# Fitting a minibinder to the strand edge and helix of Fe2+ transport system protein A

This site on Fe2+ transport system protein A, from Rhodospirillales, posed a mixed chemical problem. A strand edge offered backbone hydrogen bonds, while methionine, tyrosine and leucine side chains lay among arginines, a lysine and an aspartate. A binder had to cover the greasy parts without stranding the charges beside them.

Target sequence (possibly one domain of the protein): MIDDCNDCCGDTKNDKTLADLKAGEQSTIICISGDDSLKRRLSSMGVVKGTQISLDRKAPLGDPRAYELMGYKLSLRQAEAKQIVIEG

Starting minibinder, 76 residues: SGGITIIEEKDSLIIKLTKENAKNVDDDVLEKVKKKIKRAIKKGKSIEIDVDFDDDEKAEKIIKAILQIIKEAREN

Predicted structure:
């Protein structure tokens, strides 16, 4: 059994997601609300609860957008970003 | 039919992985990527990973290998 801390999303109405992050804004990941396939892929890329993440100021408008975490930048689609719940 | 697409910019090294190019990634391609990542980090460039696939086990393994390379290069 894989311990999946990203599966800690409760019913968090009106939560802020990565899709809501503004350019240069930083936050911390609370959970991933998507299906198991998405959670595994994001976990492989370091997108897990507790990771600090910001939206890159030079990211192109639209889809995908570049997010900075853990010393590198990761491009995420808006559909994926909407399923990544963050603080704030 | 090349492997991973690498785009080198002045301030960034962009690594693009798609379903199509993931099929062609082997140890030779990963070694070339490793060298480019190490060189880019020494130059102070940011590393950007652009993943354009939904669910592919081989592509997932390749991403994990690339992330490990980045981690090791920054630790040295």
């Amino acid at each position: 059994m894989i311990d999946d801390c990203n599966d800690c999303c409760g019913d968090t109405k009106n939560d802020k997601t990565l899709a809501d992050l503004k350019a240069g804004e930083q936050s911390t990941i609370i959970c991933i609300s998507g299906d198991d396939s998405l959670k595994r892929r994001l976990s492989s890329m370091g997108v897990v609860k507790g990771t600090q993440i910001s939206l890159d100021r030079k990211a192109p408008l639209g889809d995908p957008r570049a997010y900075e975490l853990m010393g590198y930048k990761l491009s995420l689609r808006q559909a994926e970003a909407k399923q990544i719940v963050i603080e704030g | 039919s090349g492997g991973i697409t690498i785009i080198e910019e002045k301030d960034s090294l962009i690594i693009k992985l798609t379903k199509e190019n993931a099929k062609n990634v082997d140890d030779d391609v990963l070694e070339k990527v490793k060298k480019k990542i190490k060189r880019a980090i020494k130059k102070g460039k940011s590393i950007e990973i652009d993943v354009d696939f939904d669910d592919d086990e081989k592509a997932e393994k390749i991403i994990k290998a690339i992330l490990q390379i980045i981690k090791e290069a920054r630790e040295n």

Every structure and outcome here came from a computational model, and none was tested experimentally. A script chose the swaps, all in the binder, and each design was built on and compared with the current lead, initially the starting sequence.

## 1. Glu48Gly

Glu48, on the binder's third strand, lay against the target's Lys73, close to the like charge of its Asp56. With glycine there, the design was a poorer predicted binder and was dropped. The model could not place it reliably on the target. Glycine removed the repulsion, but it also gave up side-chain contact and favors strands poorly, which probably mattered more.

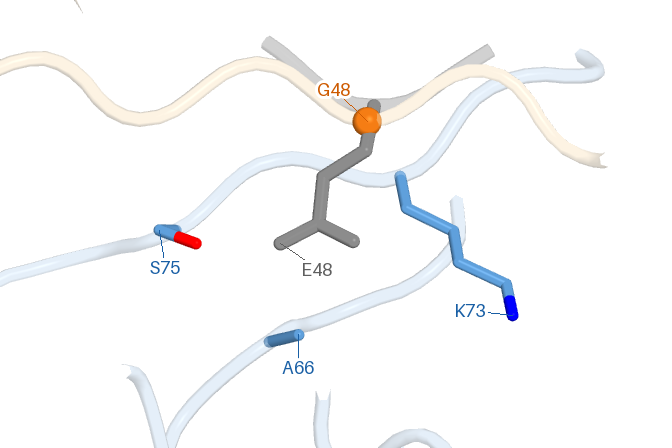
Glu48Gly near the target's Ala66, Lys73 and Ser75, with the old side chain gray, the new one orange and target residues blue. Throughout, dashed lines are the polar contacts of just the one model drawn; the text counts only contacts that most of the models share.

## 2. Glu48Leu

The same glutamate, between the target's Lys73 and Asp56, became leucine. This was a predicted gain, and the design became the current lead. Leu48 rested against the target's Lys73 and Leu74. It likely relieved the repulsion while, unlike glycine, supplying a nonpolar surface for the hydrocarbon part of the lysine.

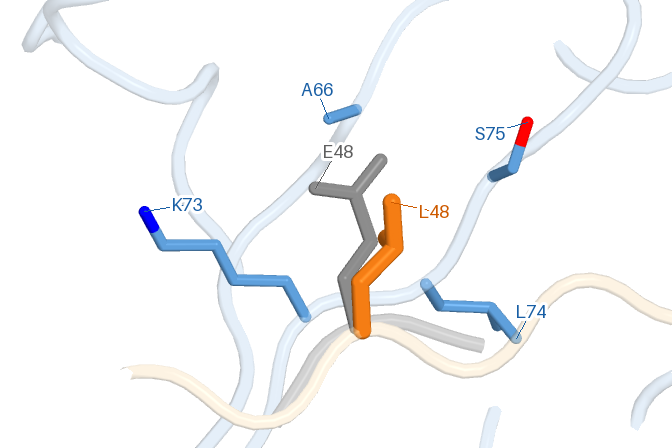
Glu48Leu with the target's Ala66, Lys73, Leu74 and Ser75.

## 3. Ile49Asn/Asp52Ser/Asp54Glu/Ile70Tyr

Ile49 made backbone hydrogen bonds to the target's Lys73 and Ser75 and touched its Leu74. In the following binder loop, Asp52 formed a salt bridge with the target's Arg77, and Asp54 grazed its Arg41 and Arg77. Ile70, on the binder's third helix, brushed the target's Gly71 and Tyr72.

The design underperformed badly in silico and was discarded. No dependable binding mode emerged. A polar residue at 49 and the removal of an acid at 52 were both plausible causes, but the swaps could not be separated.

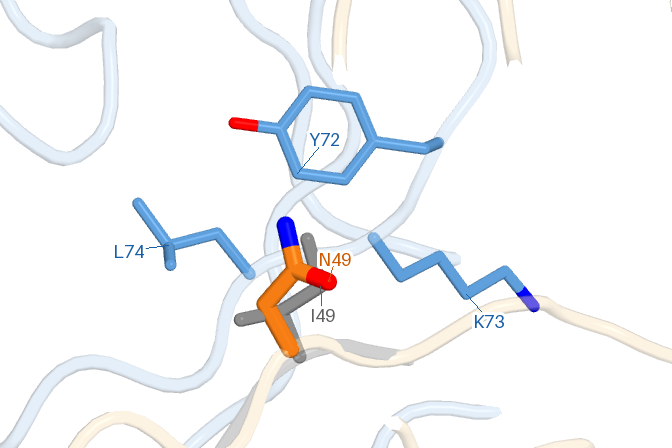
Ile49Asn with the target's Tyr72, Lys73 and Leu74.

## 4. Leu48Phe/Ile70Met

Leu48 covered the target's Lys73 and Leu74, while Ile70 only skimmed its Gly71 and Tyr72. The pair brought a large predicted loss, so the lead stood. The binder's position became uncertain. A rigid ring may have been too bulky at 48, although the methionine could also have been responsible.

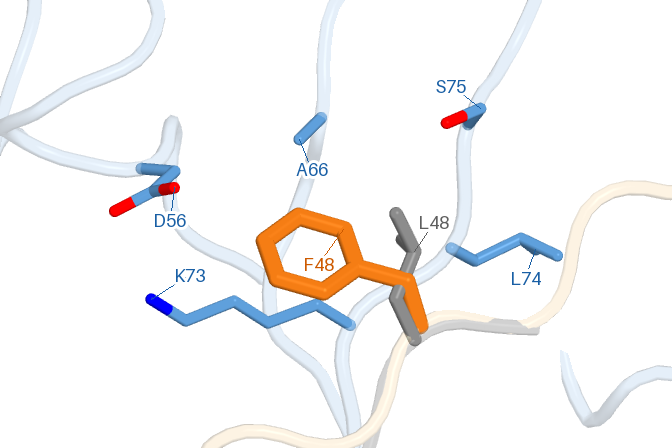
Leu48Phe with the target's Asp56, Ala66, Lys73, Leu74 and Ser75.

## 5. Leu48Thr/Ile49Tyr/Asp54Glu/Arg74Tyr

Leu48 and Ile49 lay along the target's strand at Lys73 to Ser75, and Asp54 sat marginally near its Arg41 and Arg77. The binder's Arg74, on the third helix, touched the target's Gly71 and hydrogen bonded to its backbone.

This design was predicted to bind much more weakly and was set aside. The model found no convincing complex. Crowding at 49, less nonpolar surface at 48 or removal of the arginine could each have contributed.

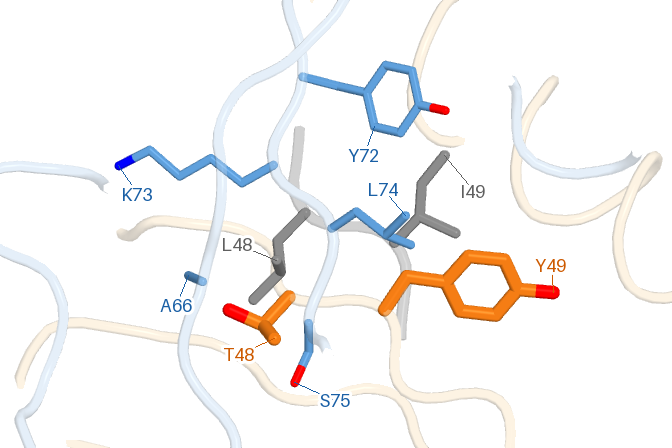
Ile49Tyr and Leu48Thr with the target's Ala66, Tyr72, Lys73, Leu74 and Ser75.

## 6. Phe53Met

Phe53, in the loop after the third strand, leaned on the target's Arg41. Methionine left predicted binding about the same, and phenylalanine was kept. Met53 hardly reached the arginine, while the binder's Asp11 gained a salt bridge to the target's Lys58. Either the ring contributed little or the new bridge offset its loss.

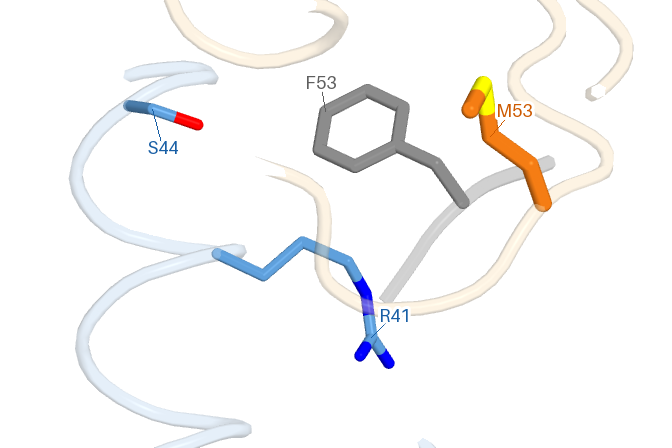
Phe53Met with the target's Arg41 and Ser44.

## 7. Val51Asp/Ile63Thr

Val51, on the third strand, and Ile63, on the third helix, both touched the target's Met45. The result was a poorer predicted binder, which was not kept.

Asp51 formed a salt bridge with the target's Arg41, and Thr63 still reached Met45. Elsewhere the binder's Phe53 lost Arg41, while its Asp11, Leu48 and Ile70 picked up the target's Lys58, Ser75 and Tyr72, respectively. Placing polar groups beside the methionine probably cost more than these contacts returned.

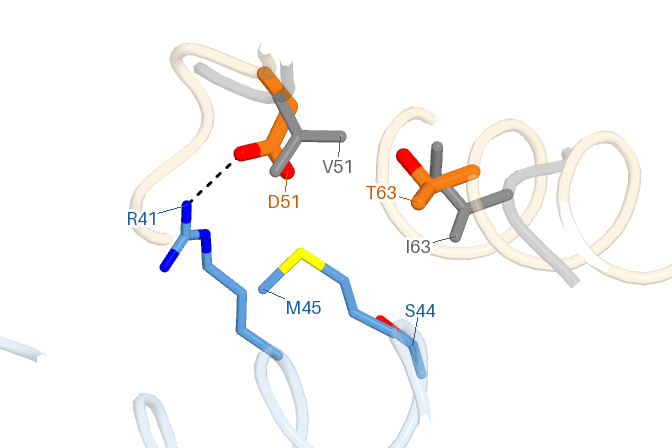
Val51Asp and Ile63Thr with the target's Arg41, Ser44 and Met45.

## 8. Val51Phe/Leu67Ser

Val51 met the target's Met45, and Leu67, on the third helix, spanned its Met45 and Tyr72. A large predicted loss followed, leaving the lead unchanged.

Phe51 only grazed Met45, and Ser67 kept just a faint contact with Tyr72. The binder's Glu60 left the target's Ser44, though its Asp55 settled against the target's Ser37. Serine likely left the nonpolar patch poorly covered, and the ring may have fitted badly too.

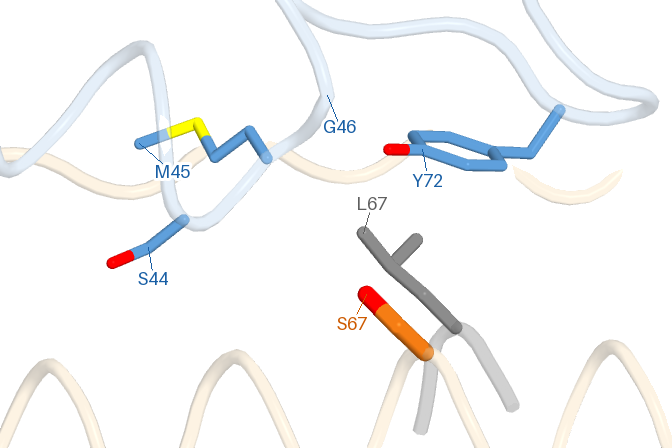
Leu67Ser with the target's Ser44, Met45, Gly46 and Tyr72.

## 9. Leu67Phe

Here Leu67, against the target's Met45 and Tyr72, was changed alone. The design was a far poorer predicted binder and was rejected. Phe67 touched both residues, but the binder's Val51 lost Met45 and its Glu60 lost the target's Ser44. The larger ring apparently propped neighboring parts of the binder away from the target's helix.

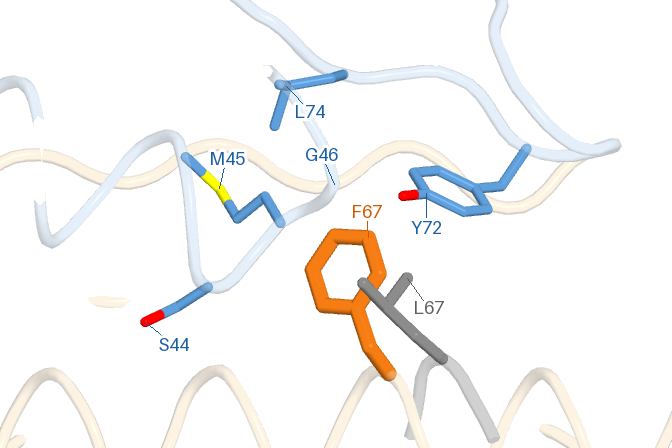
Leu67Phe with the target's Ser44, Met45, Gly46, Tyr72 and Leu74.

## 10. Glu60Met/Leu67Ile

On the third helix, Glu60 touched the target's Ser44, and Leu67 its Met45 and Tyr72. This combination outperformed the current lead in silico and replaced it.

Met60 reached the target's Arg40 as well as Ser44. Ile67 kept both of leucine's partners, and the binder's Ile70 now rested on Tyr72. Methionine may have suited the arginine's hydrocarbon stem, and isoleucine may have seated the helix better, but neither swap was tested alone.

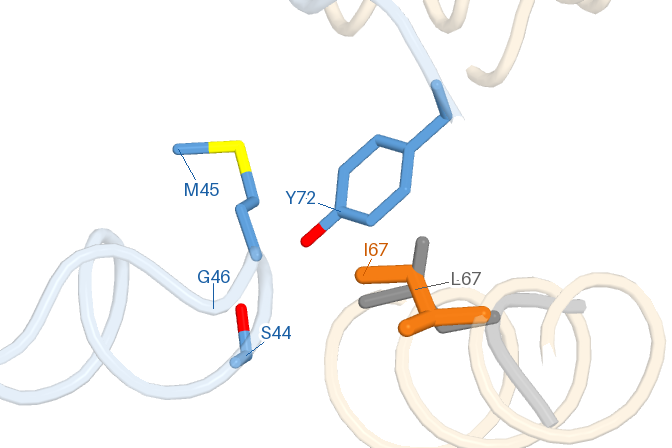
Leu67Ile with the target's Ser44, Met45, Gly46 and Tyr72.

## 11. Ser12Glu/Val51Ala/Ala65Glu/Glu75Ala

Only Val51, against the target's Met45, had a consistent contact. Ser12 sat on the binder's second strand, and Ala65 and Glu75 on its third helix. The design was predicted to bind more tightly and became the current lead.

Glu12 formed a salt bridge with the target's Lys73, despite lying near its Asp56. The backbone of Ala51 hydrogen bonded to the target's Arg41, while Glu65 and Ala75 stayed out of the interface. The added charge pair, or a closer approach allowed by alanine, could have explained the gain, but no swap could be credited individually.

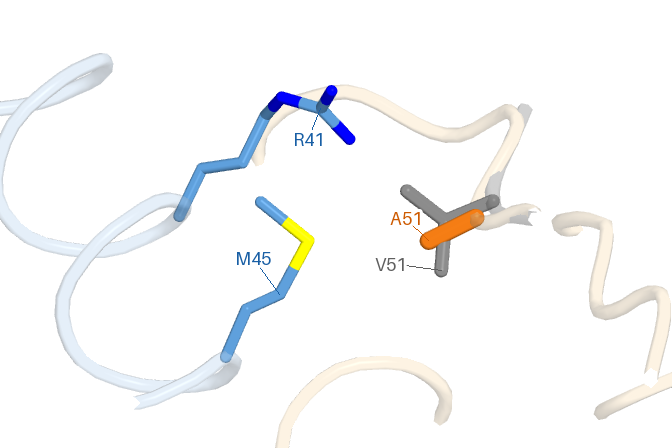
Val51Ala with the target's Arg41 and Met45.

## 12. Ser46Gln/Leu48Val/Ile49Tyr/Ile67Phe

Along the third strand, Ser46 brushed the target's Lys73, Leu48 covered its Lys73 to Ser75, and Ile49 paired with that backbone while touching its Tyr72 and Leu74. Ile67 lay on the target's Met45 and Tyr72.

The predicted loss was large, and nothing was carried forward. The model could not settle on a docked arrangement. Phenylalanine at 67 had already been costly alone, and another ring at 49 may have added to the crowding.

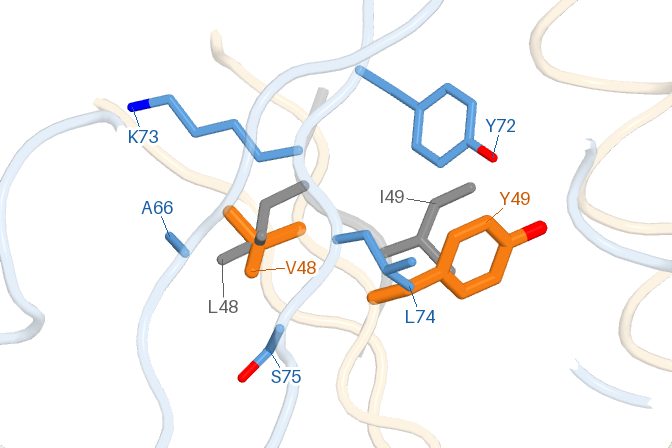
Ile49Tyr and Leu48Val with the target's Ala66, Tyr72, Lys73, Leu74 and Ser75.

## 13. Ile49Val/Ile67Phe

Both isoleucines touched the target's Tyr72, with Ile49 also on its Leu74 and Ile67 on its Met45. The design underperformed by a wide margin in silico, so both stayed.

Val49 preserved the strand pairing and the Leu74 contact but lost Tyr72. Phe67 reached Met45, Tyr72 and Leu74. The binder's Asp55 left the target's Ser37, and its Asp54 approached the like-charged Glu80 of the target. Shortening 49 apparently did not make room for the ring.

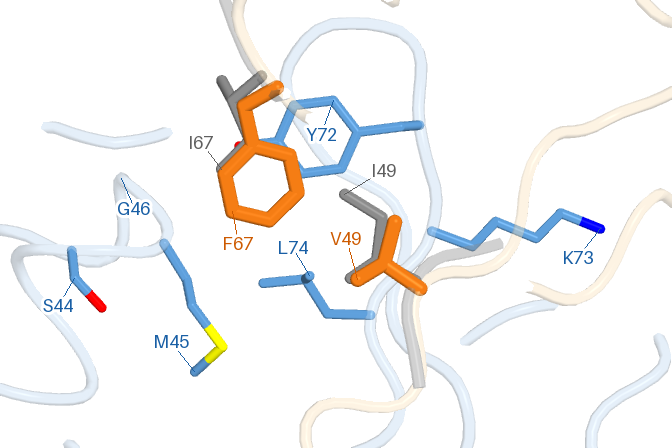
Ile49Val and Ile67Phe with the target's Ser44, Met45, Gly46, Tyr72, Lys73 and Leu74.

## 14. Glu12Ile/Asp55Glu/Ile63Leu/Ile70Ser

Glu12 paired with the target's Lys73, near its Asp56. Asp55, in the loop, touched the target's Ser37 and formed a salt bridge with its Arg40. Ile63 lay on the target's Ser44 and Met45, and Ile70 on its Tyr72. The swaps gave a much poorer predicted binder, which was dropped.

Glu55 kept the bridge and hydrogen bonded to Ser37, and Leu63 kept its partners. Ile12 touched the target's Pro60 instead of Lys73, while Ser70 scarcely reached its Gly71 and Tyr72. The binder's Ile14 and Lys71 gained the target's Leu61 and Tyr72, respectively. The changes at 12 and 70 were the likeliest, though unproven, causes.

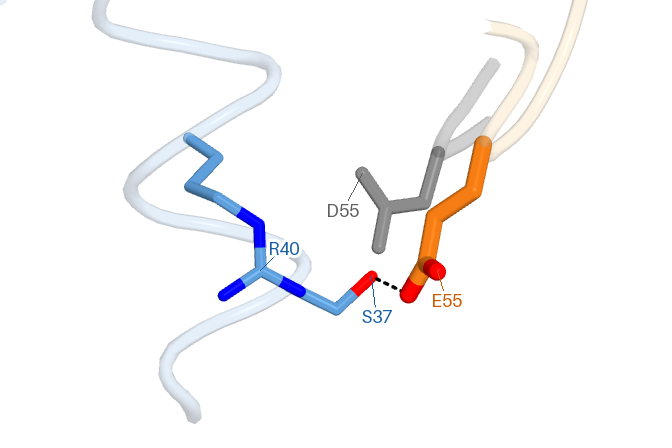
Asp55Glu with the target's Ser37 and Arg40.

## 15. Ile49Leu

Ile49 touched the target's Tyr72 and Leu74 and made backbone hydrogen bonds to its Lys73 and Ser75. Leucine was about even in silico and was not adopted. It reproduced all these contacts, and the binder's Ala51 came to touch the target's Met45. Aliphatic character and size seemed to matter more here than branching.

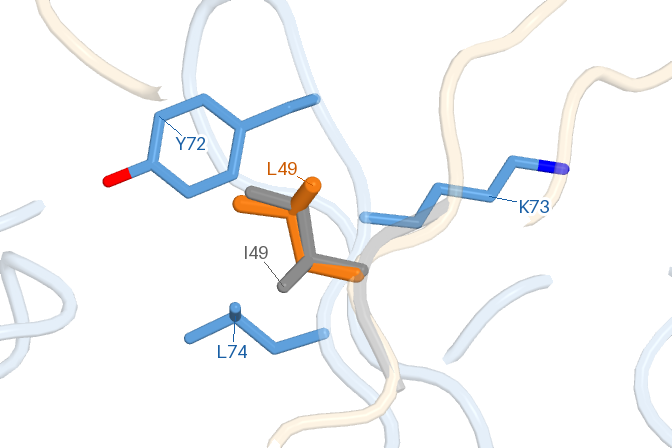
Ile49Leu with the target's Tyr72, Lys73 and Leu74.

## 16. Lys71Gln

Lys71, on the third helix, had no lasting contact with the target. Predicted binding was essentially unchanged, and lysine remained. Gln71 only skimmed the target's Met70 and Tyr72, probably too lightly to matter.

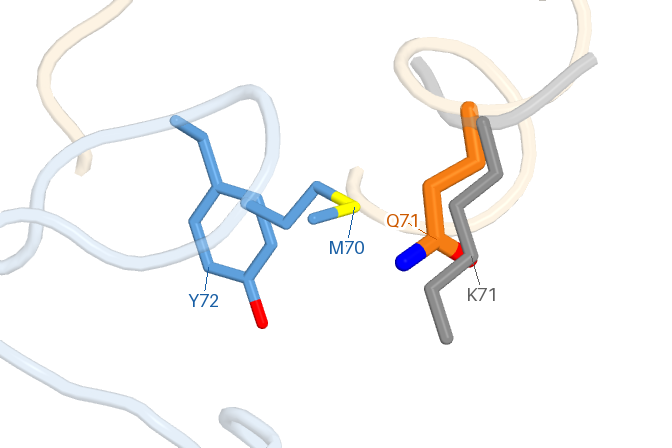
Lys71Gln with the target's Met70 and Tyr72.

## 17. Lys45Tyr

Lys45, in the loop before the third strand, did not engage the target. The swap gave neither a clear predicted gain nor a loss, and the lead stood. Tyr45 was likewise out of contact, which likely explained the indifference.

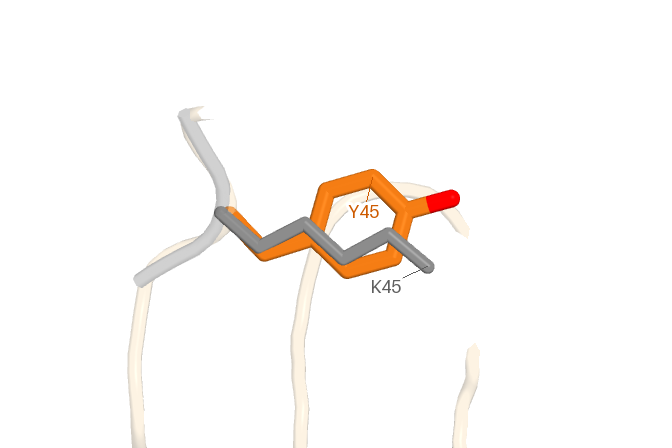
Lys45Tyr, with no target residue close enough to be drawn.

## What the predictions favored for this target

The best overall was design 11, carrying Ser12Glu/Glu48Leu/Val51Ala/Glu60Met/Ala65Glu/Leu67Ile/Glu75Ala. It was a far better predicted binder than the start, with a confidently modelled interface.

Final sequence: SGGITIIEEKDELIIKLTKENAKNVDDDVLEKVKKKIKRAIKKGKSILIDADFDDDEKAMKIIKEIIQIIKEARAN

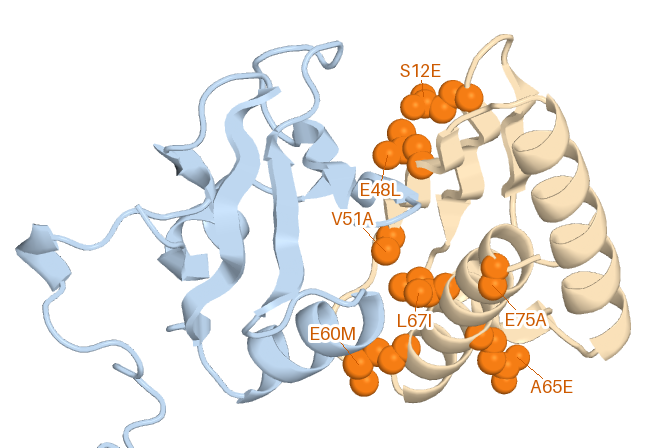
The final complex, with the target pale blue, the binder pale orange and side chains that differ from the start as orange spheres.

The predictions favored a binder strand paired with the target's edge, through backbone hydrogen bonds from positions 47 and 49 to Lys73 and Ser75. Leucine outperformed glutamate at 48, and isoleucine or leucine served at 49, against the target's Tyr72 and Leu74.

They also favored medium-sized aliphatic side chains on the adjoining helix. Isoleucines at 63, 67 and 70 covered the target's Met45 and Tyr72, and Met60 lay along its Arg40 and Ser44. A small residue fitted at 51, though the alanine, like Met60 and Ile67, arrived only in combination.

Around the rim, the best design matched acids to the target's bases: Glu12 to Lys73, Asp52 and Asp54 to Arg77, and Asp55 to Arg40. The binder's Arg74 hydrogen bonded to the backbone of the target's Gly71. Positions 45, 53 and 71 each tolerated the one alternative tried.

The clearest things to avoid were glycine at 48 and phenylalanine at 67, each a predicted loss on its own. Rings at 48, 49 or 51, and polar residues at 49, 51, 63, 67 or 70, appeared only in combinations that underperformed in silico, so they warranted caution on weaker evidence.